The target is a histidine phosphotransferase family protein from Roseobacteraceae.

Target sequence: MSDANPEATLLAGLIGSRLCHDLISPVGAIANGMELFTMENEATSEIDLITASVASAEARLRFFRIAFGRTHGGGPALGAGEAAAILGGMWNGGRFCVRWQIRDPLPRPMARLVFLMLLCVETAFPVGGTATVEATKSGYRLSATGKRLAMEPETWSILGGAPMPPELGADRVQFPMAAAALAETRREAKTEATDTSLTILI

Starting binder sequence: MSDLFDRYLDRVQRILSEKFARIAARINDGDPESRREAREDITFVSALLAALLRGDEELLDELIEAFENGDDEDIEELLAYIRRQ

In silico complex, binder last:
């Protein structure tokens, strides 16, 4: 049965806006490096800036194809080396980082769910932190620590089934997307938090 | 407007991925012509992202068609037009 779902339409728009906003910085850095580079023949620092900015943009695109891709269950499982590379590039040089400790390949629906959940976890650590992802006997554990934990209760309630607020911004689109991914995979997210740590069992 | 993102998002992501790969390859060549082409690539990327953010379907169609047809002269003309706006 085909239908026009206003929530799905809103999510598609937020995903597009999120992609643009996340790429503006590295694209600007590439452009700036190119301007300086053409003014100097052997400017090694400009080449380094451009190279790093392209790598950042490519890693973000790779991450977004897994987290926000429209291919349902398609494609090969995500290998551990590939996952670590994508996540390392996505958060390279920032105050948030991810340790990938799952050794087996993940089916794409599970990789999508875990990547979306990592975006949710990042919002909880506004001054940075470290998240570790590992397999359990029945699922997965995301364990994050940082100097300060800040969770928005209304936003996080979306993972438990609360409706998506109409004013939800693109910087929080991962929450309704993760809720949909939980439902699609028939899983629940159980969270435990302290002042400085967050654990999510999927 | 949100239907626009449904129709174009996968194509935009593919174009961006190809453009970034080309920029990386061309900057490493060290050849002045390759570097000029990389500069054009990043200008195209900037225009594509701006069009997507504004929901400018006509411009998105033009940029995507110019890329898929491989017509460098049309790309340069389109980018010059955009700059005058």
């Amino acid at each position: 049965m085909s239908d026009a779902n206003p929530e799905a339409t809103l999510l598609a728009g937020l995903i597009g806006s999120r992609l643009c906003h996340d790429l503006i910085s590295p694209v600007g850095a590439i452009a700036n490096g190119m301007e300086l580079f053409t003014m100097e023949n052997e400017a090694t620092s400009e080449i380094d800036l451009i190279t790093a900015s392209v790598a950042s943009a490519e890693a973000r695109l790779r991450f977004f194809r897994i987290a926000f891709g429209r291919t349902h269950g398609g494609g090969p499982a995500l290998g551990a080396g590939e996952a670590a590379a994508i996540l390392g590039g996505m958060w390279n040089g920032g105050r948030f980082c991810v340790r990938w400790q799952i050794r087996d390949p993940l089916p794409r629906p599970m990789a999508r769910l875990v990547f979306l959940m990592l975006l949710c976890v990042e919002t909880a650590f506004p001054v940075g932190g470290t998240a570790t992802v590992e397999a359990t006997k029945s699922g997965y554990r995301l364990s994050a620590t940082g100097k300060r934990l800040a969770m928005e209760p209304e936003t996080w309630s979306i993972l438990g089934g609360a409706p998506m607020p109409p004013e939800l911004g693109a910087d929080r689109v991962q929450f309704p997307m993760a809720a949909a991914a939980l439902a699609e995979t028939r899983r629940e997210a159980k969270t435990e938090a302290t002042d400085t740590s967050l654990t999510i069992l999927i | 407007m949100s239907d626009l993102f449904d129709r174009y998002l996968d194509r935009v992501q593919r174009i961006l991925s190809e453009k970034f790969a080309r920029i990386a390859a061309r900057i490493n060549d060290g050849d002045p012509e390759s570097r000029r082409e990389a500069r054009e690539d990043i200008t195209f990327v900037s225009a594509l992202l701006a069009a997507l953010l504004r929901g400018d379907e006509e411009l998105l169609d033009e940029l995507i068609e110019a890329f898929e047809n491989g017509d460098d002269e049309d790309i340069e003309e389109l980018l010059a037009y955009i700059r005058r706006q």

Every structure and every effect on binding described here is a computational prediction, not a measurement.

The first trial pairs Q13->R with I23->E in the binder's first helix, where Q13 rests against target L61 and I23 against target V54. Next to the starting design, the variant is predicted to bind far worse. No reliable pose emerges, but both mutations bring charge to hydrophobic contacts, which may be costly. The starting design remains the incumbent, the best so far.

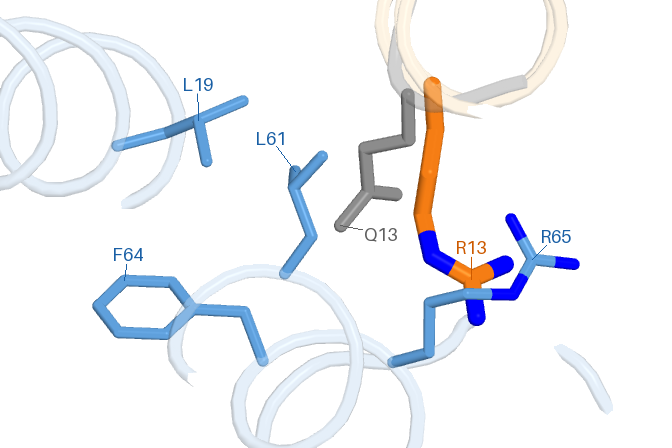
Q13->R overlaid on the earlier pose, with the old side chain gray, the new one orange, and target L19, L61, F64 and R65 blue. The close-ups each come from a single predicted structure, whose polar contacts are dashed; the text follows the consensus of the predictions, so the two can differ.

Trial 2 combines S17->D, I27->T and L49->N. S17 grazes target E58 and L61, I27 meets target F37 and I50, and L49, in the second helix, covers target C20, L23 and V27. The variant is classed as strongly affinity-reducing in the prediction. Its placement is uncertain; plausibly, polar replacements weaken the hydrophobic contacts of both helices.

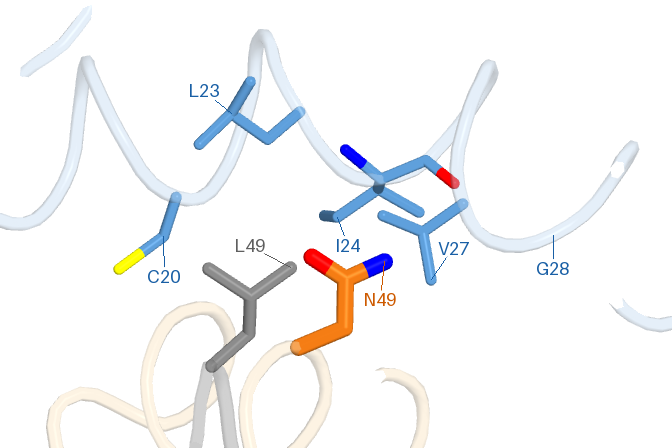
L49->N beside target C20, L23 and V27.

Trial 3 makes L9->A and S17->V. L9 lies against target I15 and G16, while S17 only brushes the target. The modelled variant engages much less strongly than the incumbent and finds no dependable pose. Alanine may leave a gap at I15, though the valine could also contribute.

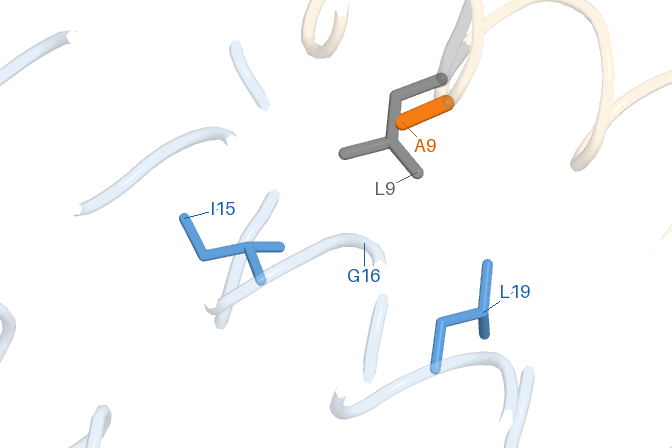
L9->A overlaid on the earlier pose, near target I15, G16 and L19.

In trial 4, D3->G alters a residue skimming target T9, and L16->V one contacting target L61. The variant is expected to lose much of its affinity. With no trustworthy pose, the cause is open, but both replacements favor helices less and could destabilize the first one.

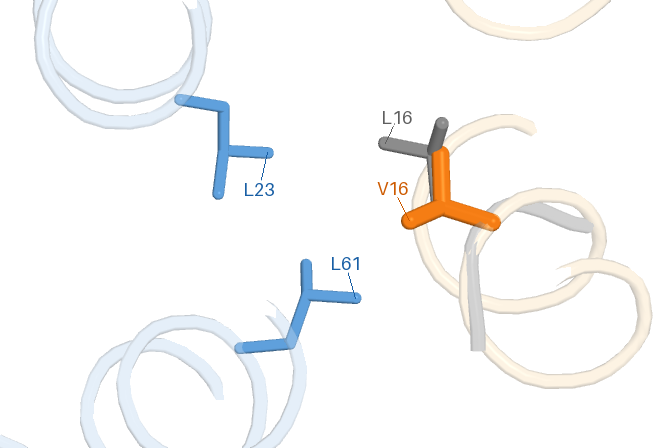
L16->V overlaid on the earlier pose, near target L23 and L61.

Trial 5 introduces R14->H, F20->Y and L52->I. R14 sits near the like charge of target R65, F20 nestles among target V27, I30, A57, E58 and L61, and L52 touches target C20. Together they seem to diminish predicted affinity sharply. The pose is unresolved; burying a tyrosine hydroxyl is one possible penalty.

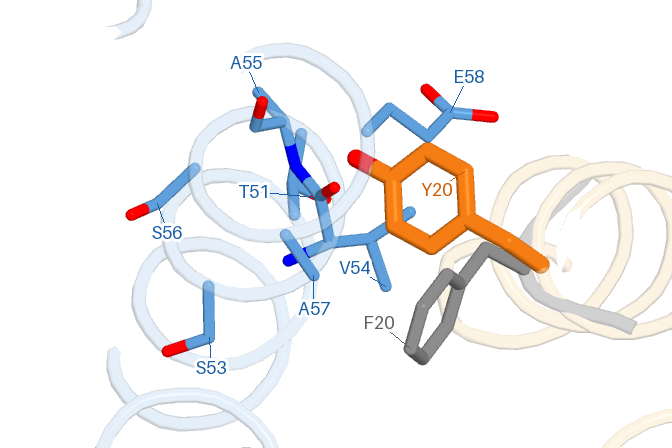
F20->Y with target V54, A57 and E58.

Trial 6 changes only I23->W, at the contact with target V54. Next to the incumbent, the variant binds far worse in the model. No convincing complex forms, suggesting that tryptophan is too bulky here.

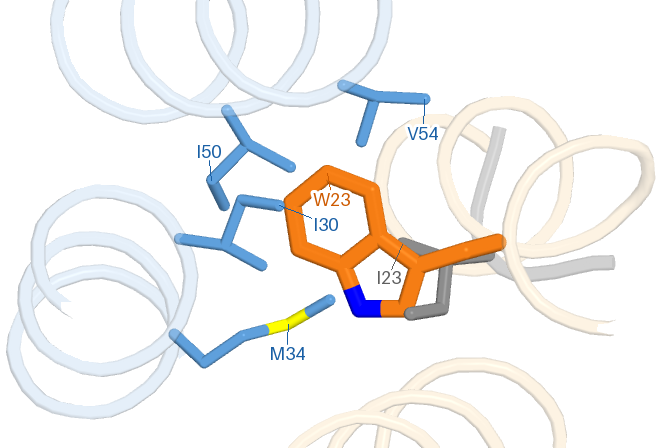
I23->W overlaid on the earlier pose, near target I30, M34, I50 and V54.

Trial 7 makes R7->E at a first-helix position without lasting target contact. The computed classification is affinity-enhancing, and the variant becomes the incumbent. E7 also stays clear of the target, although binder Q13 now reaches target F64 and binder R39 reaches target T38. The benefit is presumably indirect.

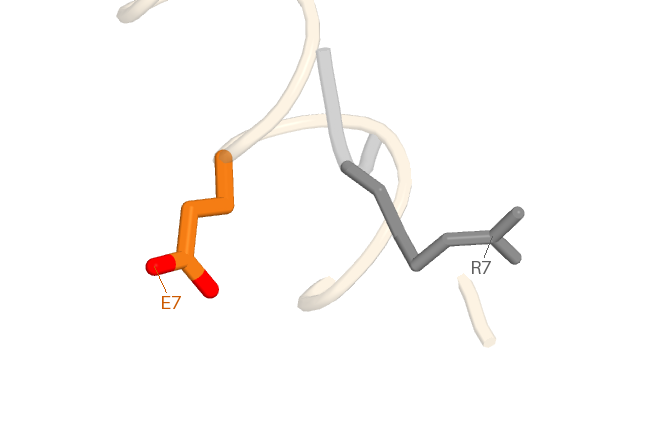
R7->E, with the old binder overlaid on the new pose and no target residue close enough to draw.

Trial 8 combines L16->F, G30->S and L49->A. L16 contacts target L61, the loop residue G30 makes no persistent contact, and L49 faces the target's C20 region. The variant is predicted to engage far less strongly than the incumbent. No pose is credible, but crowding at 16, lost hydrophobic bulk at 49 or a strained loop could each matter.

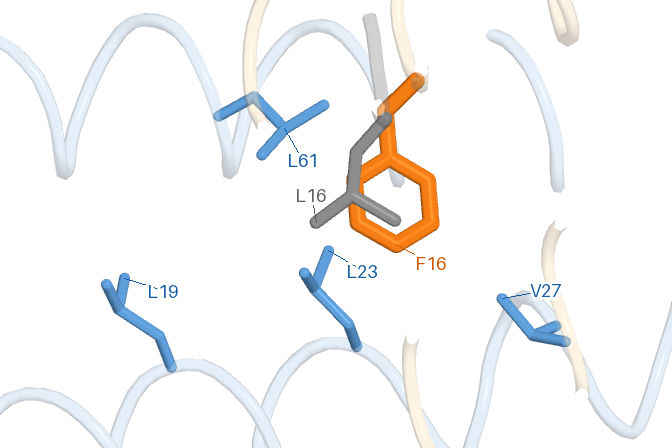
L16->F among target L19, L23, V27 and L61.

Trial 9 pairs M1->S with L53->D. M1 grazes target T9, and L53, in the second helix, leans on target S17 and C20. The variant is expected to gain affinity, and both mutations are carried forward. S1 has no steady partner, while D53 keeps the C20 contact and hydrogen-bonds to target S17. Binder F20 also gains target L23. A polar partner may suit the serine, though neither mutation is tested alone.

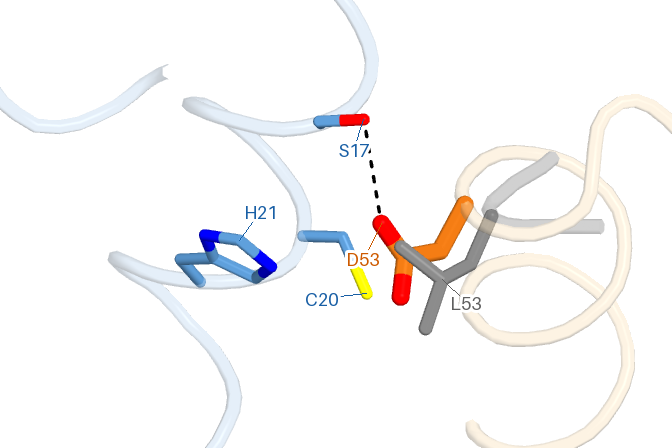
L53->D beside target S17, C20 and H21.

Trial 10 makes L9->F, where the leucine now touches target I15 and F64. This seems to diminish predicted affinity. The ring contacts target I15 and F68, and binder D10 gains a salt bridge to target R65, but binder Q13 loses target L61 and binder F20 loses target L23. The larger side chain probably shifts the helix.

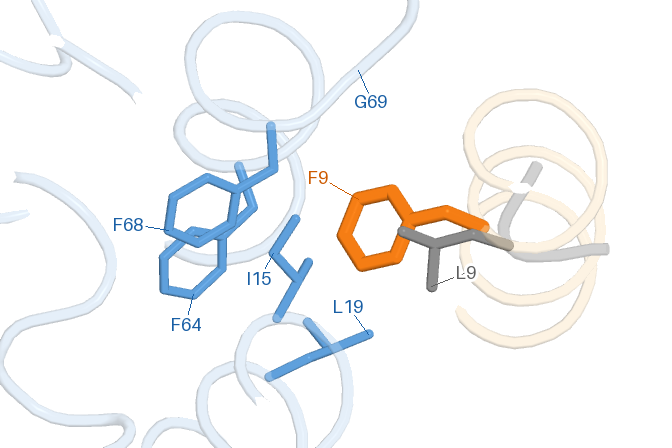
L9->F near target I15, F64 and F68.

Trial 11 repeats L9->F at the I15 and F64 contact and adds A24->L, where alanine just reaches target V54. Next to the incumbent, modelled binding is worse. F9 meets target L19, F64 and G69, and L24 meets target T51 and V54, yet binder Q13, F20 and I42 each lose contact with part of the target. The added bulk apparently disturbs existing packing.

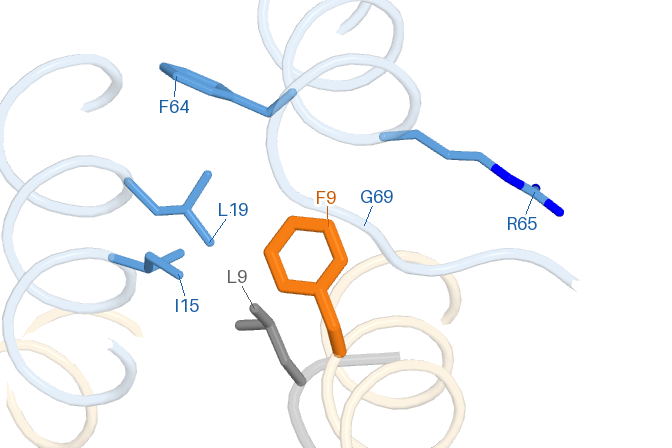
L9->F near target L19, F64 and G69.

Trial 12 brings Q13->M, I23->A and D53->E. Q13 touches target L61 and F64, I23 touches target M34 and V54, and D53 hydrogen-bonds to target S17. The prediction is strongly affinity-reducing. M13 adds target L19 and R65, but A23 retains only a glancing contact with M34, and E53 loses the hydrogen bond. Given the earlier tryptophan result, position 23 may need a closely matched size.

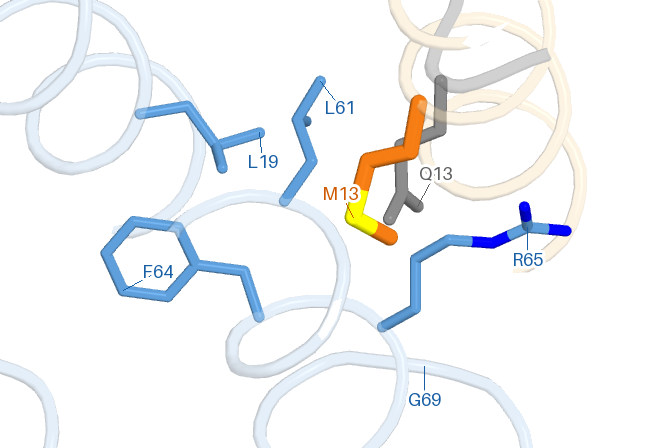
Q13->M among target L19, L61, F64 and R65.

Trial 13 makes F5->W, L16->M and S46->M. F5 rests on target A12, L16 on target L61, and S46 brushes target V27. The modelled variant engages about as strongly as the incumbent, which is retained. W5 keeps A12, M16 extends to target L19 and L23, and M46 settles against V27, but losses at binder Q13, F20 and I27 may offset these gains. Flexible methionine appears tolerable at 16.

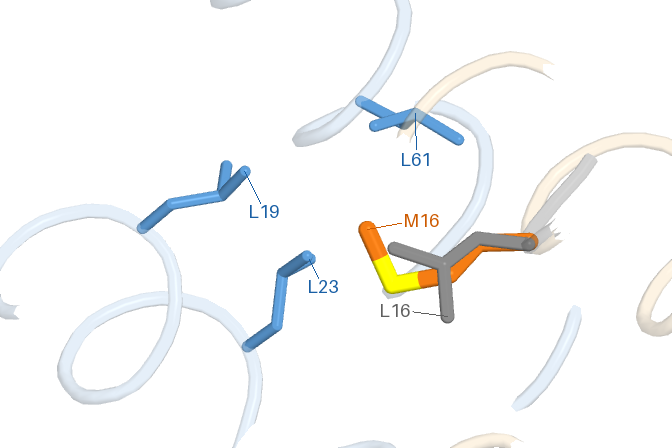
L16->M with target L19, L23 and L61.

Trial 14 combines L4->F, A21->V and L52->R. L4 has no regular partner, A21 grazes target E58, and L52 lies against target G16. The variant is expected to lose a great deal of affinity. F4 finds target L11 and M177, V21 still grazes E58, and R52 hydrogen-bonds to the backbone of target G13. However, binder F20 loses target L23 and I30, and binder D53 its hydrogen bond, so the larger residues may unseat the binder.

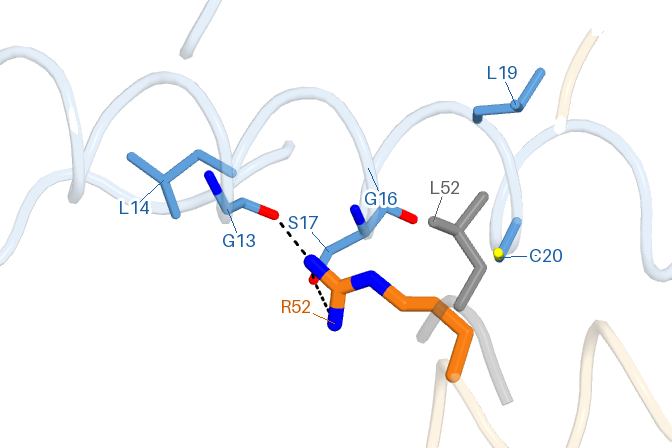
L52->R near target G13, G16 and C20.

Trial 15 makes F5->Q, D6->M and R14->D. F5 touches target A12, D6 forms a salt bridge with target R70, and R14 now lacks a steady contact. The combination seems to enhance predicted affinity and is kept. Q5 retains A12, M6 trades the salt bridge for packing against target A12, I15 and R70, and D14 forms a salt bridge with target R65. Added hydrophobic contact and complementary charge plausibly outweigh the losses, which include binder D53's hydrogen bond.

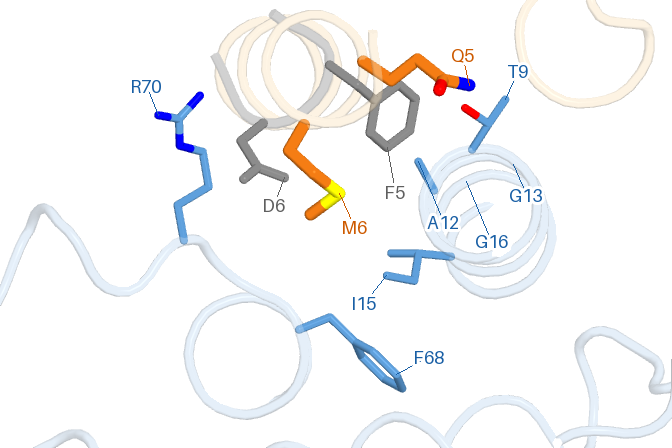
D6->M and F5->Q near target A12, I15 and R70.

The best design carries M1->S, F5->Q, D6->M, R7->E, R14->D and L53->D. It is predicted to bind far better than the start, with a confidently modelled interface.

Final sequence: SSDLQMEYLDRVQDILSEKFARIAARINDGDPESRREAREDITFVSALLAALDRGDEELLDELIEAFENGDDEDIEELLAYIRRQ

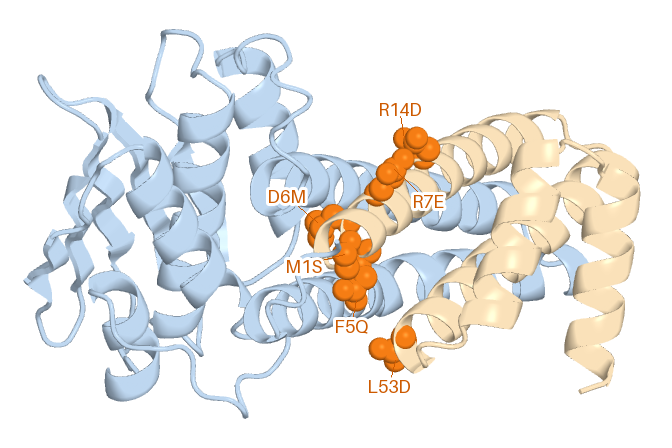
The final complex, with the target pale blue, the binder pale orange and the mutated side chains as orange spheres.

The predictions favor a hydrophobic face spread over two binder helices. On the first, leucines at 9 and 16 meet target I15 and L61, F20 fills the site around target V27, I30 and L61, and isoleucines at 23 and 27 meet target V54 and I50. On the second, I42, V45, L49 and L52 cover the target from C20 to A31. Binder Q13 adds a backbone hydrogen bond at target R65.

Around this core, the predictions favor methionine at 6, an acid at 14 opposite target R65, glutamate at 7 and aspartate at 53, although only the glutamate is tested alone. They disfavor aromatic bulk at 9 and 23 and, on the evidence of combined mutations, smaller or more polar core residues. New contacts offer little when they displace existing packing.